# Reading a minibinder's interface with a Chryseobacterium DUF4377 protein

The starting design is a 90-residue minibinder that rests strands and loops against a DUF4377 domain-containing protein from Chryseobacterium. The structures and outcomes here all come from computer prediction, with nothing measured in an assay.

Target sequence: MKIVNKLVFLFTIINSLAFAQNKKIQGNEYEMTGKIINNVSLPPGCGYIAFGIIIEFEIIDTNFKNYTNNQIPIIITCPETYGKDFLKKNKTYKLIFSDKQQNDFGWTISNLGILEKYALKKQFWLITIKST

Starting design: MKKRNFVLHARDPETGRSYPIIAPAVGDRVRLFQNVDRRPPPQRVIDRVVADLRAQGLTVTVIPRPLDPDEAPGGERKILPVSELRAALA

The two are predicted to dock like this:
């Protein structure tokens, strides 16, 4: 009886971890303090088309150890939801971002061409952002 | 009353396609904004979202235009399934 209860508990923990991994699509998450360095132009609002924009950050501090550039392009989805004055050039933010998209909307990135100046094999996607 | 900055993940069961629906909330009142210039999500998707939110005890208004950035509620933006909106208000 007691051994069965321990096995059920362990099985429940294992299933919860597997479930969490499946939902994250196996992406890594990173933290950064960064300053916006490009001009921000809001795309059309999200609806039938899921719009995003790339915002370039100068890295002030980050836990992304294997990234060597001092600038990083971050995809920000439905940016109108943050308000007209939130995302501004030369302002500093604290953010969490991922190397995997978090939702299956089929994102349209209005300034995707910015990525051409970066030699990146991955795209980086905003999870949370706060002004500092 | 606290302003909430939500985007809903709405799946069309007929096509499997998912749509983001801008859904700021104040208390238990939810406004659903649509980008009519680019076409809204299919009406069956909107109707299901409205029904699901009302079943959660929420007051829902559909606004047939995009969110003006000046109307954004501020604060942390969250993307969540439609079924979880009431829990996110707690």
């Amino acid at each position: 009886m007691k051994i069965v209860n321990k096995l059920v508990f362990l099985f429940t923990i294992i299933n919860s971890l597997a479930f969490a991994q499946n939902k994250k699509i196996q992406g890594n998450e990173y933290e950064m303090t960064g300053k916006i360095i490009n001009n921000v132009s809001l795309p059309p609002g999200c609806g039938y088309i899921a719009f995003g924009i790339i915002i370039e950050f100068e890295i002030i501090d980050t836990n992304f150890k294997n990234y060597t550039n001092n600038q990083i392009p971050i995809i920000i989805t439905c940016p109108e939801t943050y308000g007209k004055d939130f995302l501004k050039k030369n302002k500093t933010y604290k953010l969490i971002f991922s190397d995997k998209q978090q939702n299956d909307f089929g994102w349209t990135i209005s300034n995707l061409g910015i990525l051409e100046k970066y030699a990146l094999k991955k795209q980086f996607w905003l999870i949370t952002i706060k002004s500092t | 009353m606290k302003k909430r900055n939500f985007v809903l993940h709405a799946r069309d069961p007929e096509t499997g396609r998912s749509y983001p629906i801008i859904a700021p909330a104040v208390g238990d009142r939810v406004r659903l904004f649509q980008n009519v210039d680019r076409r809204p999500p299919p009406q069956r998707v909107i109707d299901r979202v409205v029904a699901d939110l009302r079943a959660q005890g929420l007051t829902v208004t559909v606004i047939p235009r995009p969110l003006d950035p000046d109307e954004a509620p501020g604060g942390e933006r969250k993307i969540l399934p439609v079924s979880e909106l009431r829990a996110a208000l707690a």

The binder meets three patches. Its Arg17, Tyr19, Asn35 and Arg39 gather around the target's loop from Gly45 to Tyr48. Its Ile22 and a long loop carrying Leu67 and Arg77 face the target's short helix, Glu80 to Tyr82, and the residues beside it. Its His9, Ser18, Pro20 and Ile79 lie against the target's Phe105.

Each candidate is compared with the baseline, the best design so far. All substitutions are in the binder.

## Around the target's short helix

Changing alanine 72 to glycine makes predicted binding stronger. Ala72 rests on the target's Thr81, whereas glycine only grazes that area. Nearby, the binder's Pro73 now packs on Thr81 and its Gly74 forms a backbone hydrogen bond with it, so removing the methyl group may let the loop settle against the helix. Gly72 joins the baseline.

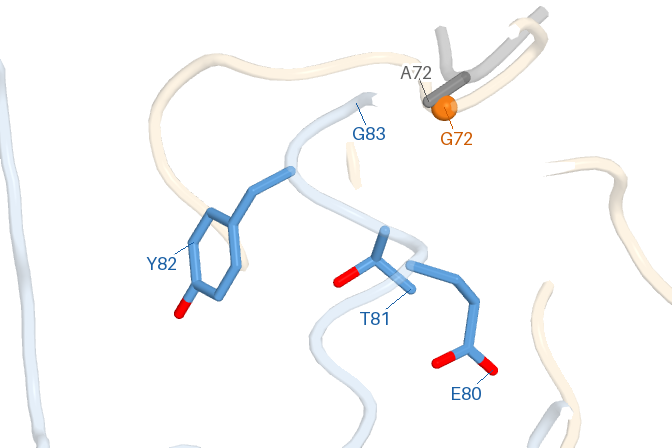
Alanine 72 to glycine near the target's Glu80 to Gly83, with the old side chain in gray, the new in orange and target residues in blue. Throughout, dashed lines are the polar contacts of just the one model drawn; the description keeps to bonds found in a majority of the models.

With isoleucine 22 to arginine and isoleucine 79 to glycine together, predicted binding is far weaker. In the baseline, Ile22 packs on the target's Glu80 and Thr81, and Ile79 on its Asn103 and Phe105. The candidate has no reliable pose. One hydrophobic side chain becomes charged and the other disappears, and either could be responsible.

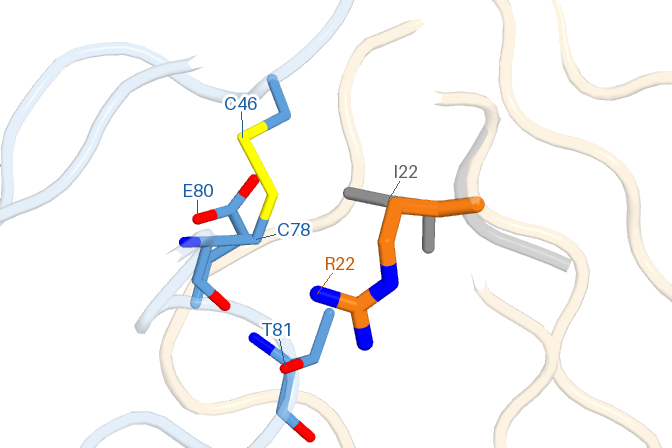
Isoleucine 22 to arginine, laid onto the baseline's pose, with the target's Cys46, Cys78, Glu80 and Thr81.

Glycine 72 to glutamine also gives much weaker predicted binding. Glycine skims the target's Glu80, Thr81 and Gly83, while the glutamine version cannot be placed with confidence. Since glycine also outperforms alanine, this spot probably favors minimal bulk or a flexible backbone.

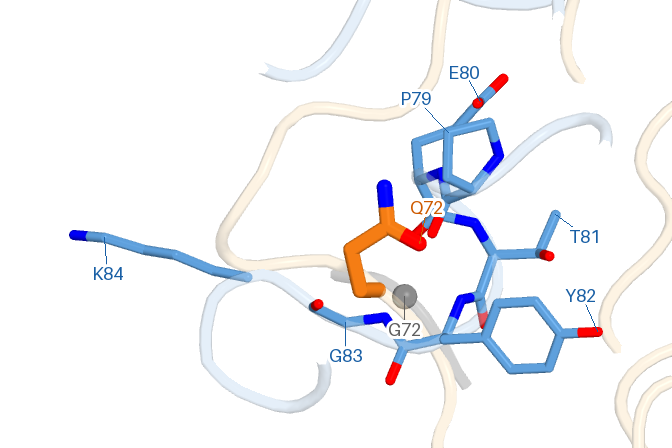
Glycine 72 to glutamine, laid onto the baseline's pose, beside the target's Pro79 to Lys84.

When arginine 77 goes to leucine, predicted binding weakens sharply. The arginine hydrogen-bonds to the backbone of the target's Thr77 and Cys78 and to the side chains of its Thr77 and Thr81, while packing on Thr81 and Tyr82. Leucine's side chain cannot donate hydrogen bonds, which may be why no dependable pose emerges.

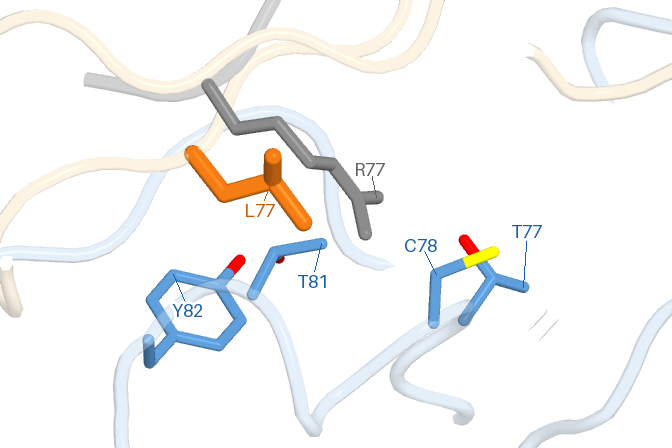
Arginine 77 to leucine, with the target's Thr77, Cys78, Thr81 and Tyr82.

Arginine 77 to alanine likewise leaves predicted binding far weaker, with the pose uncertain. Alanine offers neither the hydrogen bonds nor the long packing surface. That a small side chain suffers too suggests the problem with leucine is the missing arginine, more than any clash.

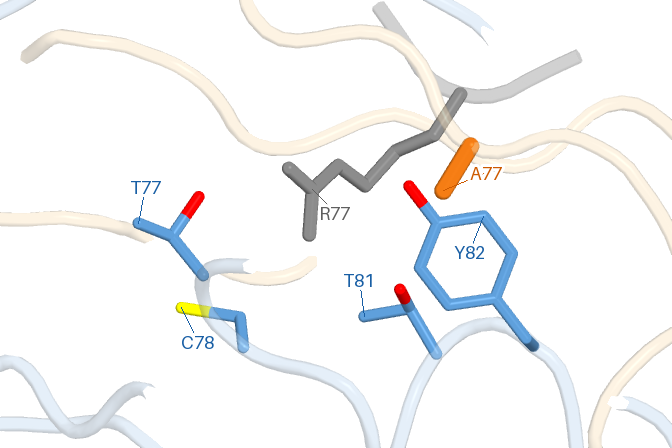
Arginine 77 to alanine beside the target's Thr77, Cys78, Thr81 and Tyr82.

Pairing valine 7 to glutamine with leucine 67 to lysine makes predicted binding much weaker. Val7 only brushes the target's Thr81, while Leu67 packs on its Glu80 and Thr81. The candidate finds no convincing placement. Lysine might seem a natural partner for Glu80, but any such attraction does not rescue this pair.

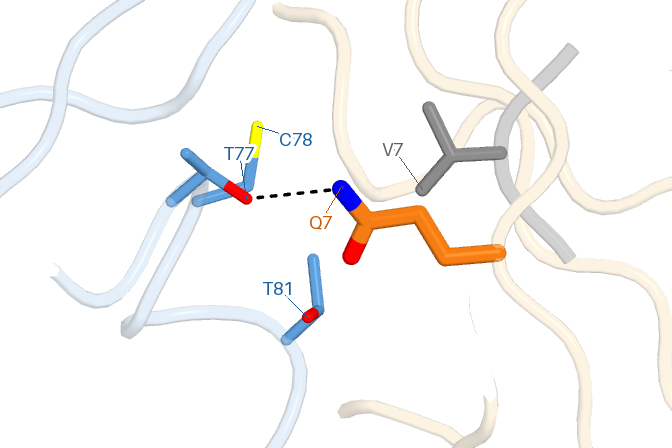
Valine 7 to glutamine near the target's Thr77, Cys78 and Thr81.

The next candidate combines leucine 67 to asparagine with isoleucine 79 to valine, and predicted binding falls steeply. Its pose is unresolved. Asparagine puts a polar group where leucine covers the target's helix, and valine has less reach toward the target's Asn103 and Phe105, so packing could suffer at either site.

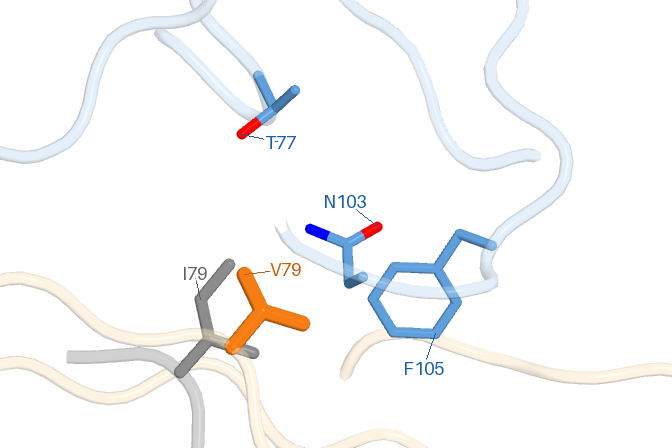
Isoleucine 79 to valine, with the target's Thr77, Asn103 and Phe105.

## Between the helix and the Gly45 loop

Glutamine 34 to phenylalanine, together with proline 73 to aspartate, strengthens predicted binding. Gln34 has no consistent target contact, and Phe34 just reaches the target's Cys46 and Gly47. Position 73 trades packing on the target's Thr81 for a backbone hydrogen bond to it, something proline, with no amide hydrogen, cannot donate.

The binder's Asn35 also gains a backbone hydrogen bond with the target's Cys46, although its Arg39 loses one with Tyr48. Neither substitution can be credited alone, and both enter the baseline.

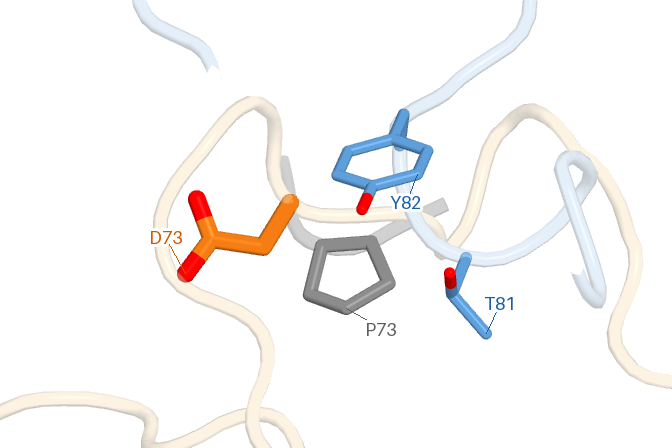
Proline 73 to aspartate next to the target's Thr81 and Tyr82.

Predicted binding is far weaker with aspartate 73 to methionine plus arginine 77 to asparagine. Met73 preserves the backbone bond to the target's Thr81. Asn77 retains much of arginine's network, but loses the hydrogen bond to the target's Thr77 side chain and the packing on Thr81. The shorter residue at 77 is the likelier cause, though methionine may contribute.

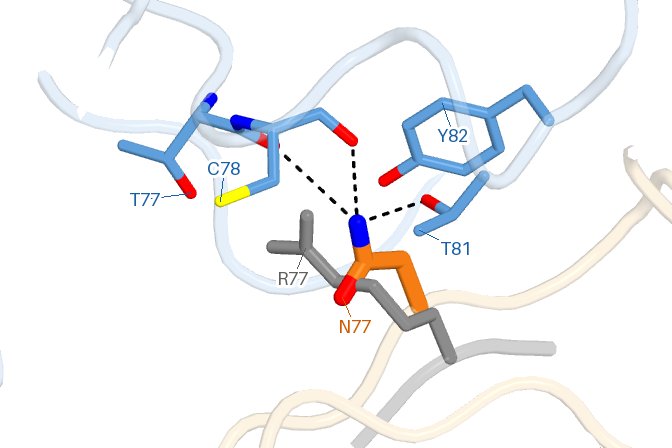
Arginine 77 to asparagine, with the target's Thr77, Cys78, Thr81 and Tyr82.

Leucine 67 to glutamine with proline 81 to tyrosine produces much weaker predicted binding, and no trustworthy pose. Leu67's hydrophobic contact with the target's helix is again at stake. The binder's Pro81 makes no lasting target contact, but replacing it could disturb its strand.

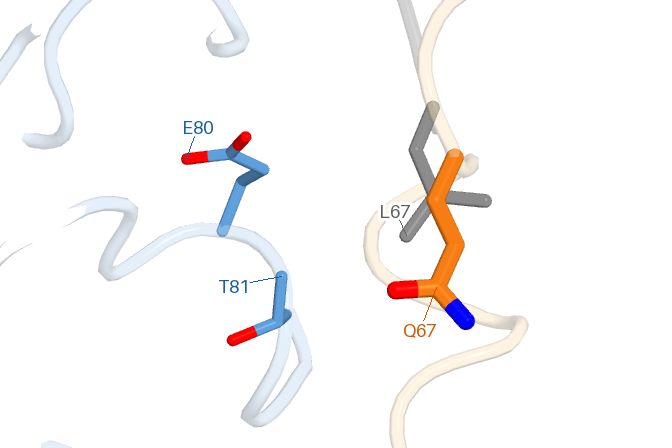
Leucine 67 to glutamine beside the target's Glu80 and Thr81.

## The binder's strands and the neighboring target loops

For leucine 8 to serine combined with isoleucine 22 to valine, predicted binding drops a long way. Leu8 hardly meets the target's Phe105, and Ile22 packs on its Cys78 and Thr81. With no clear pose to inspect, reduced packing at 22 and a strand weakened by serine both remain possible.

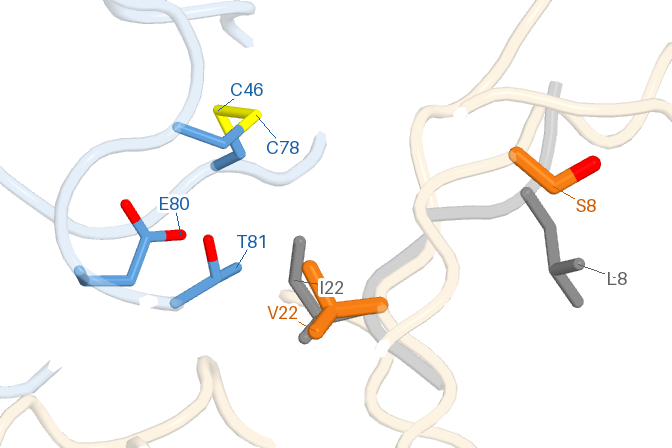
Isoleucine 22 to valine and leucine 8 to serine, with the target's Cys46, Cys78, Glu80 and Thr81.

Histidine 9 to glutamine leaves predicted binding about the same. Glutamine packs on the target's Phe105 as histidine does, and adds a hydrogen bond to its Asn103. The ring appears dispensable, and the extra bond brings no evident benefit. The baseline keeps histidine.

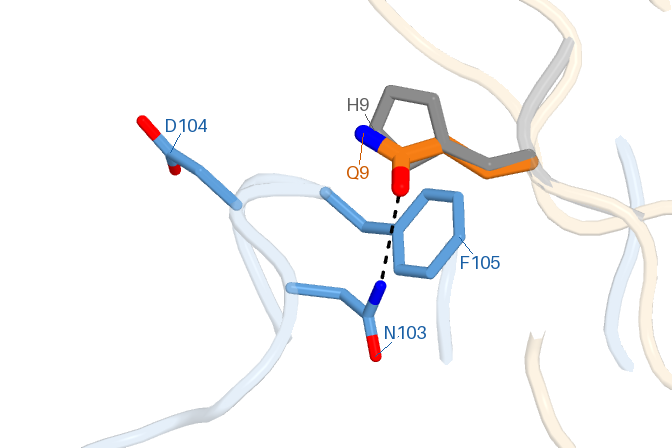
Histidine 9 to glutamine near the target's Asn103, Asp104 and Phe105.

Turning asparagine 35 into glutamate makes predicted binding far weaker. Asn35 packs on the target's Gly45, hydrogen-bonds to its backbone, and forms a backbone bond with Cys46. Glutamate gives these up and simply rests on Gly47. It is longer and, unlike asparagine's amide, its carboxylate cannot donate a hydrogen bond, which plausibly spoils the fit.

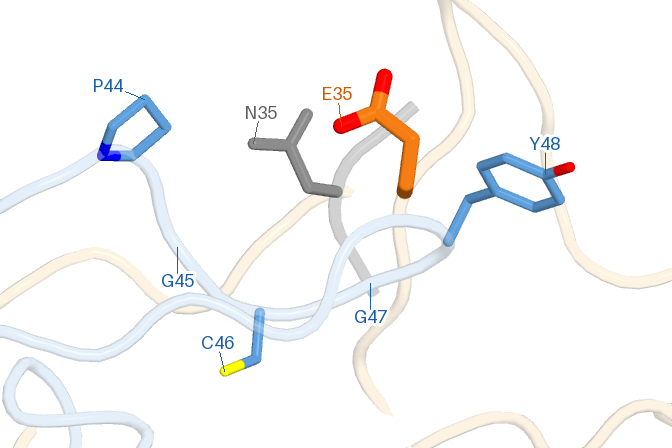
Asparagine 35 to glutamate along the target's loop from Pro44 to Tyr48.

Predicted binding is essentially unchanged by isoleucine 22 to leucine. Leucine maintains the packing on the target's Cys78 and Thr81 and also touches Glu80. A hydrophobic side chain of this size seems to serve with either branching pattern. Ile22 stays.

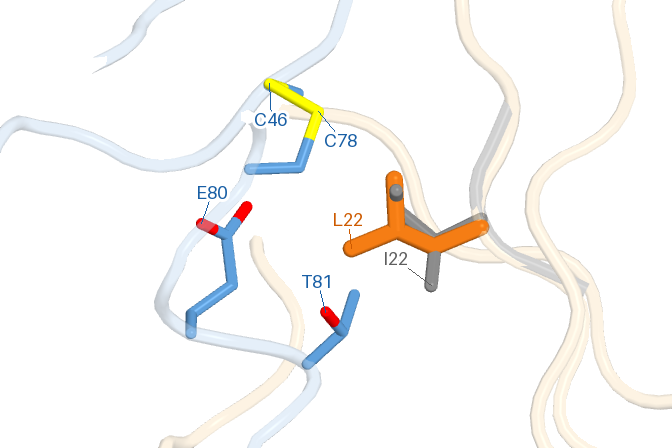
Isoleucine 22 to leucine, with the target's Cys46, Cys78, Glu80 and Thr81.

## Loop backbones and the edges of the interface

Aspartate 73 to proline alongside glycine 74 to proline makes little difference to predicted binding. Both positions lose their backbone hydrogen bonds, to the target's Thr81 and Tyr82 respectively, and keep only glancing contact. However, the binder's Gly75 picks up the bond to Tyr82, and its Pro69 adds packing on Glu80 and Gly83. The loop appears to compensate, and the baseline is unchanged.

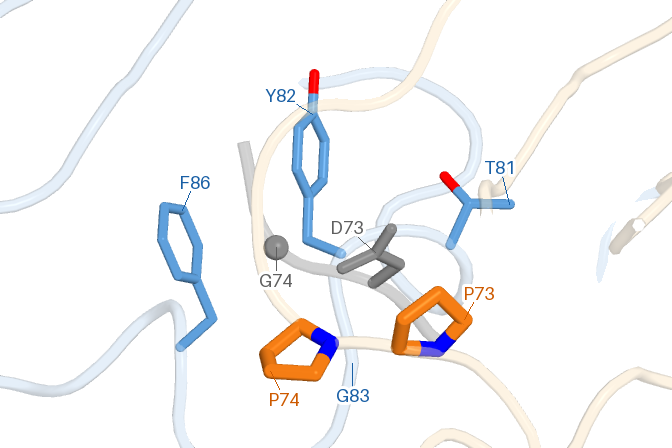
Aspartate 73 to proline and glycine 74 to proline, near the target's Thr81, Tyr82, Gly83 and Phe86.

With histidine 9 to isoleucine and arginine 39 to tryptophan, predicted binding is much weaker. Ile9 still packs on the target's Phe105 and adds Asn103, while Trp39 packs on the target's Tyr48 just as arginine does. The contacts do not explain the loss.

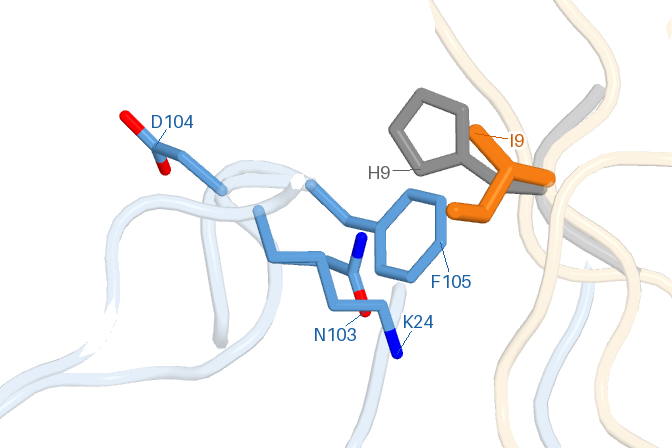
Histidine 9 to isoleucine, with the target's Lys24, Asn103, Asp104 and Phe105.

Serine 18 to leucine plus leucine 67 to arginine weakens predicted binding greatly, leaving the pose in doubt. Leucine may crowd the place where Ser18 meets the target's Phe105, and arginine brings charge to Leu67's spot on the helix. Every replacement of Leu67 so far is polar and fares poorly, but each comes with a second substitution.

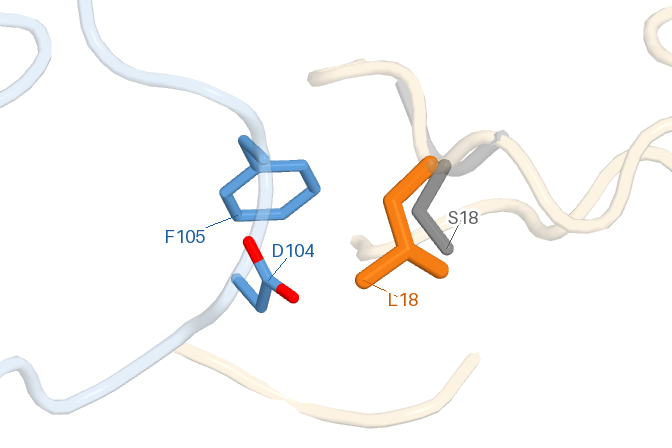
Serine 18 to leucine, laid onto the baseline's pose, near the target's Asp104 and Phe105.

Proline 24 to arginine with valine 36 to alanine gives stronger predicted binding. Neither position holds a steady target contact before or after. Elsewhere, the binder's Arg39 gains a hydrogen bond to the target's Tyr48, its Arg77 gains one to Tyr82, and its Pro66 packs on Gly45. The effect is probably indirect, perhaps a small adjustment of the fold. Both substitutions pass into the baseline.

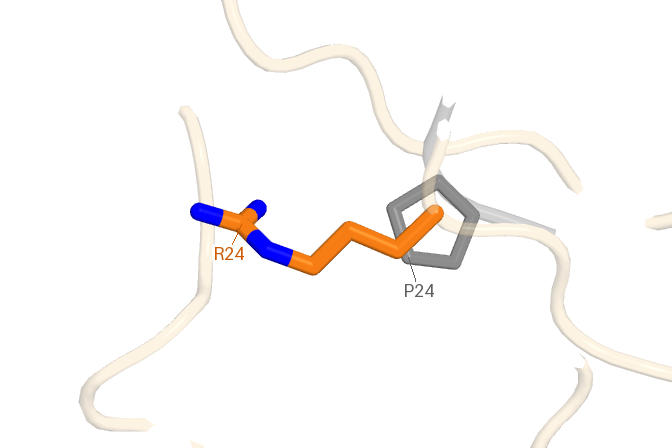
Proline 24 to arginine, with no target residue close enough to be drawn.

Combining proline 20 to isoleucine with arginine 77 to lysine makes predicted binding far weaker. Ile20 keeps proline's packing on the target's Cys46, Ala50 and Phe105, but loses Cys78 and gains packing and a backbone bond at Gly47. Lys77 still bonds to the target's backbone and packs on the helix, yet loses the hydrogen bonds to the side chains of the target's Thr77, Thr81 and Tyr82.

Lysine's single amino group may be unable to replace arginine's broad guanidinium. The binder's Arg17, Asn35 and Pro41 also lose contacts with the Gly45 loop, so Ile20 could share the blame.

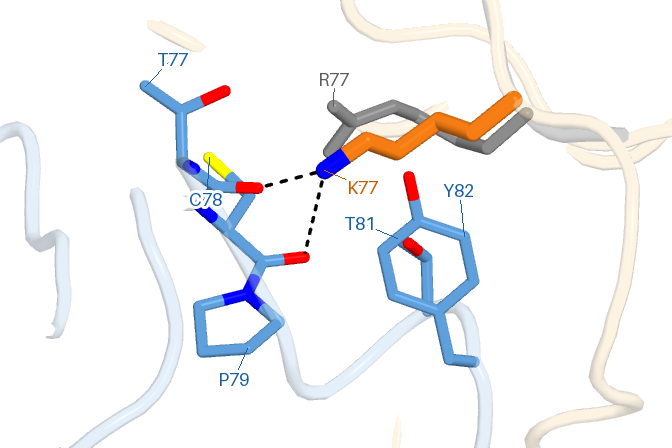
Arginine 77 to lysine, with the target's Thr77, Cys78, Pro79, Thr81 and Tyr82.

## What this target wants from a binder

The best design carries Arg24, Phe34, Ala36, Gly72 and Asp73. Its predicted binding is far stronger than the starting design's, and its interface is modelled with confidence.

Final design: MKKRNFVLHARDPETGRSYPIIARAVGDRVRLFFNADRRPPPQRVIDRVVADLRAQGLTVTVIPRPLDPDEGDGGERKILPVSELRAALA

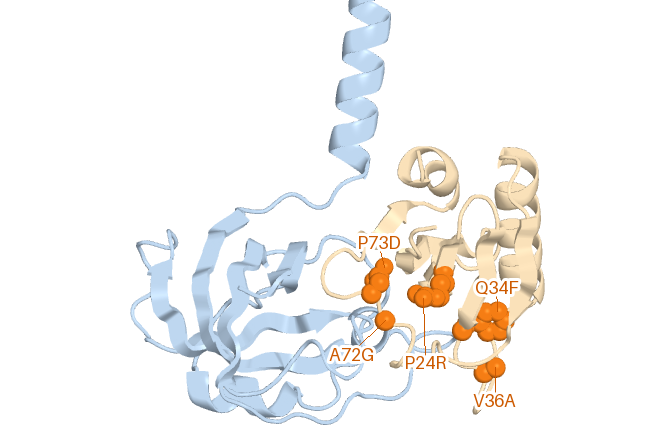
The whole final complex, with the target in pale blue, the binder in pale orange and side chains that differ from the start as orange spheres.

At the target's helix and the residues just before it, the predictions favor arginine at binder position 77, for its reach and hydrogen bonding, and glycine at 72. Isoleucine or leucine suits position 22. Leucine looks safest at 67, though that evidence comes only from paired substitutions. Positions 73 and 74 tolerate a different backbone arrangement.

At the target's Gly45 loop, the predictions favor Asn35, a short amide that bonds to the target's backbone, with the binder's Arg17, Tyr19 and Arg39 surrounding Tyr48. The target's Phe105 is covered by the binder's Ser18, Pro20 and Ile79, none of them tested alone, and by either histidine or glutamine at 9.

The predictions argue against replacing Arg77, adding bulk at 72 or putting glutamate at 35, and more tentatively against shrinking the hydrophobic contacts or making them polar. An added contact does not guarantee stronger predicted binding, and positions that never steadily touch the target can still improve it.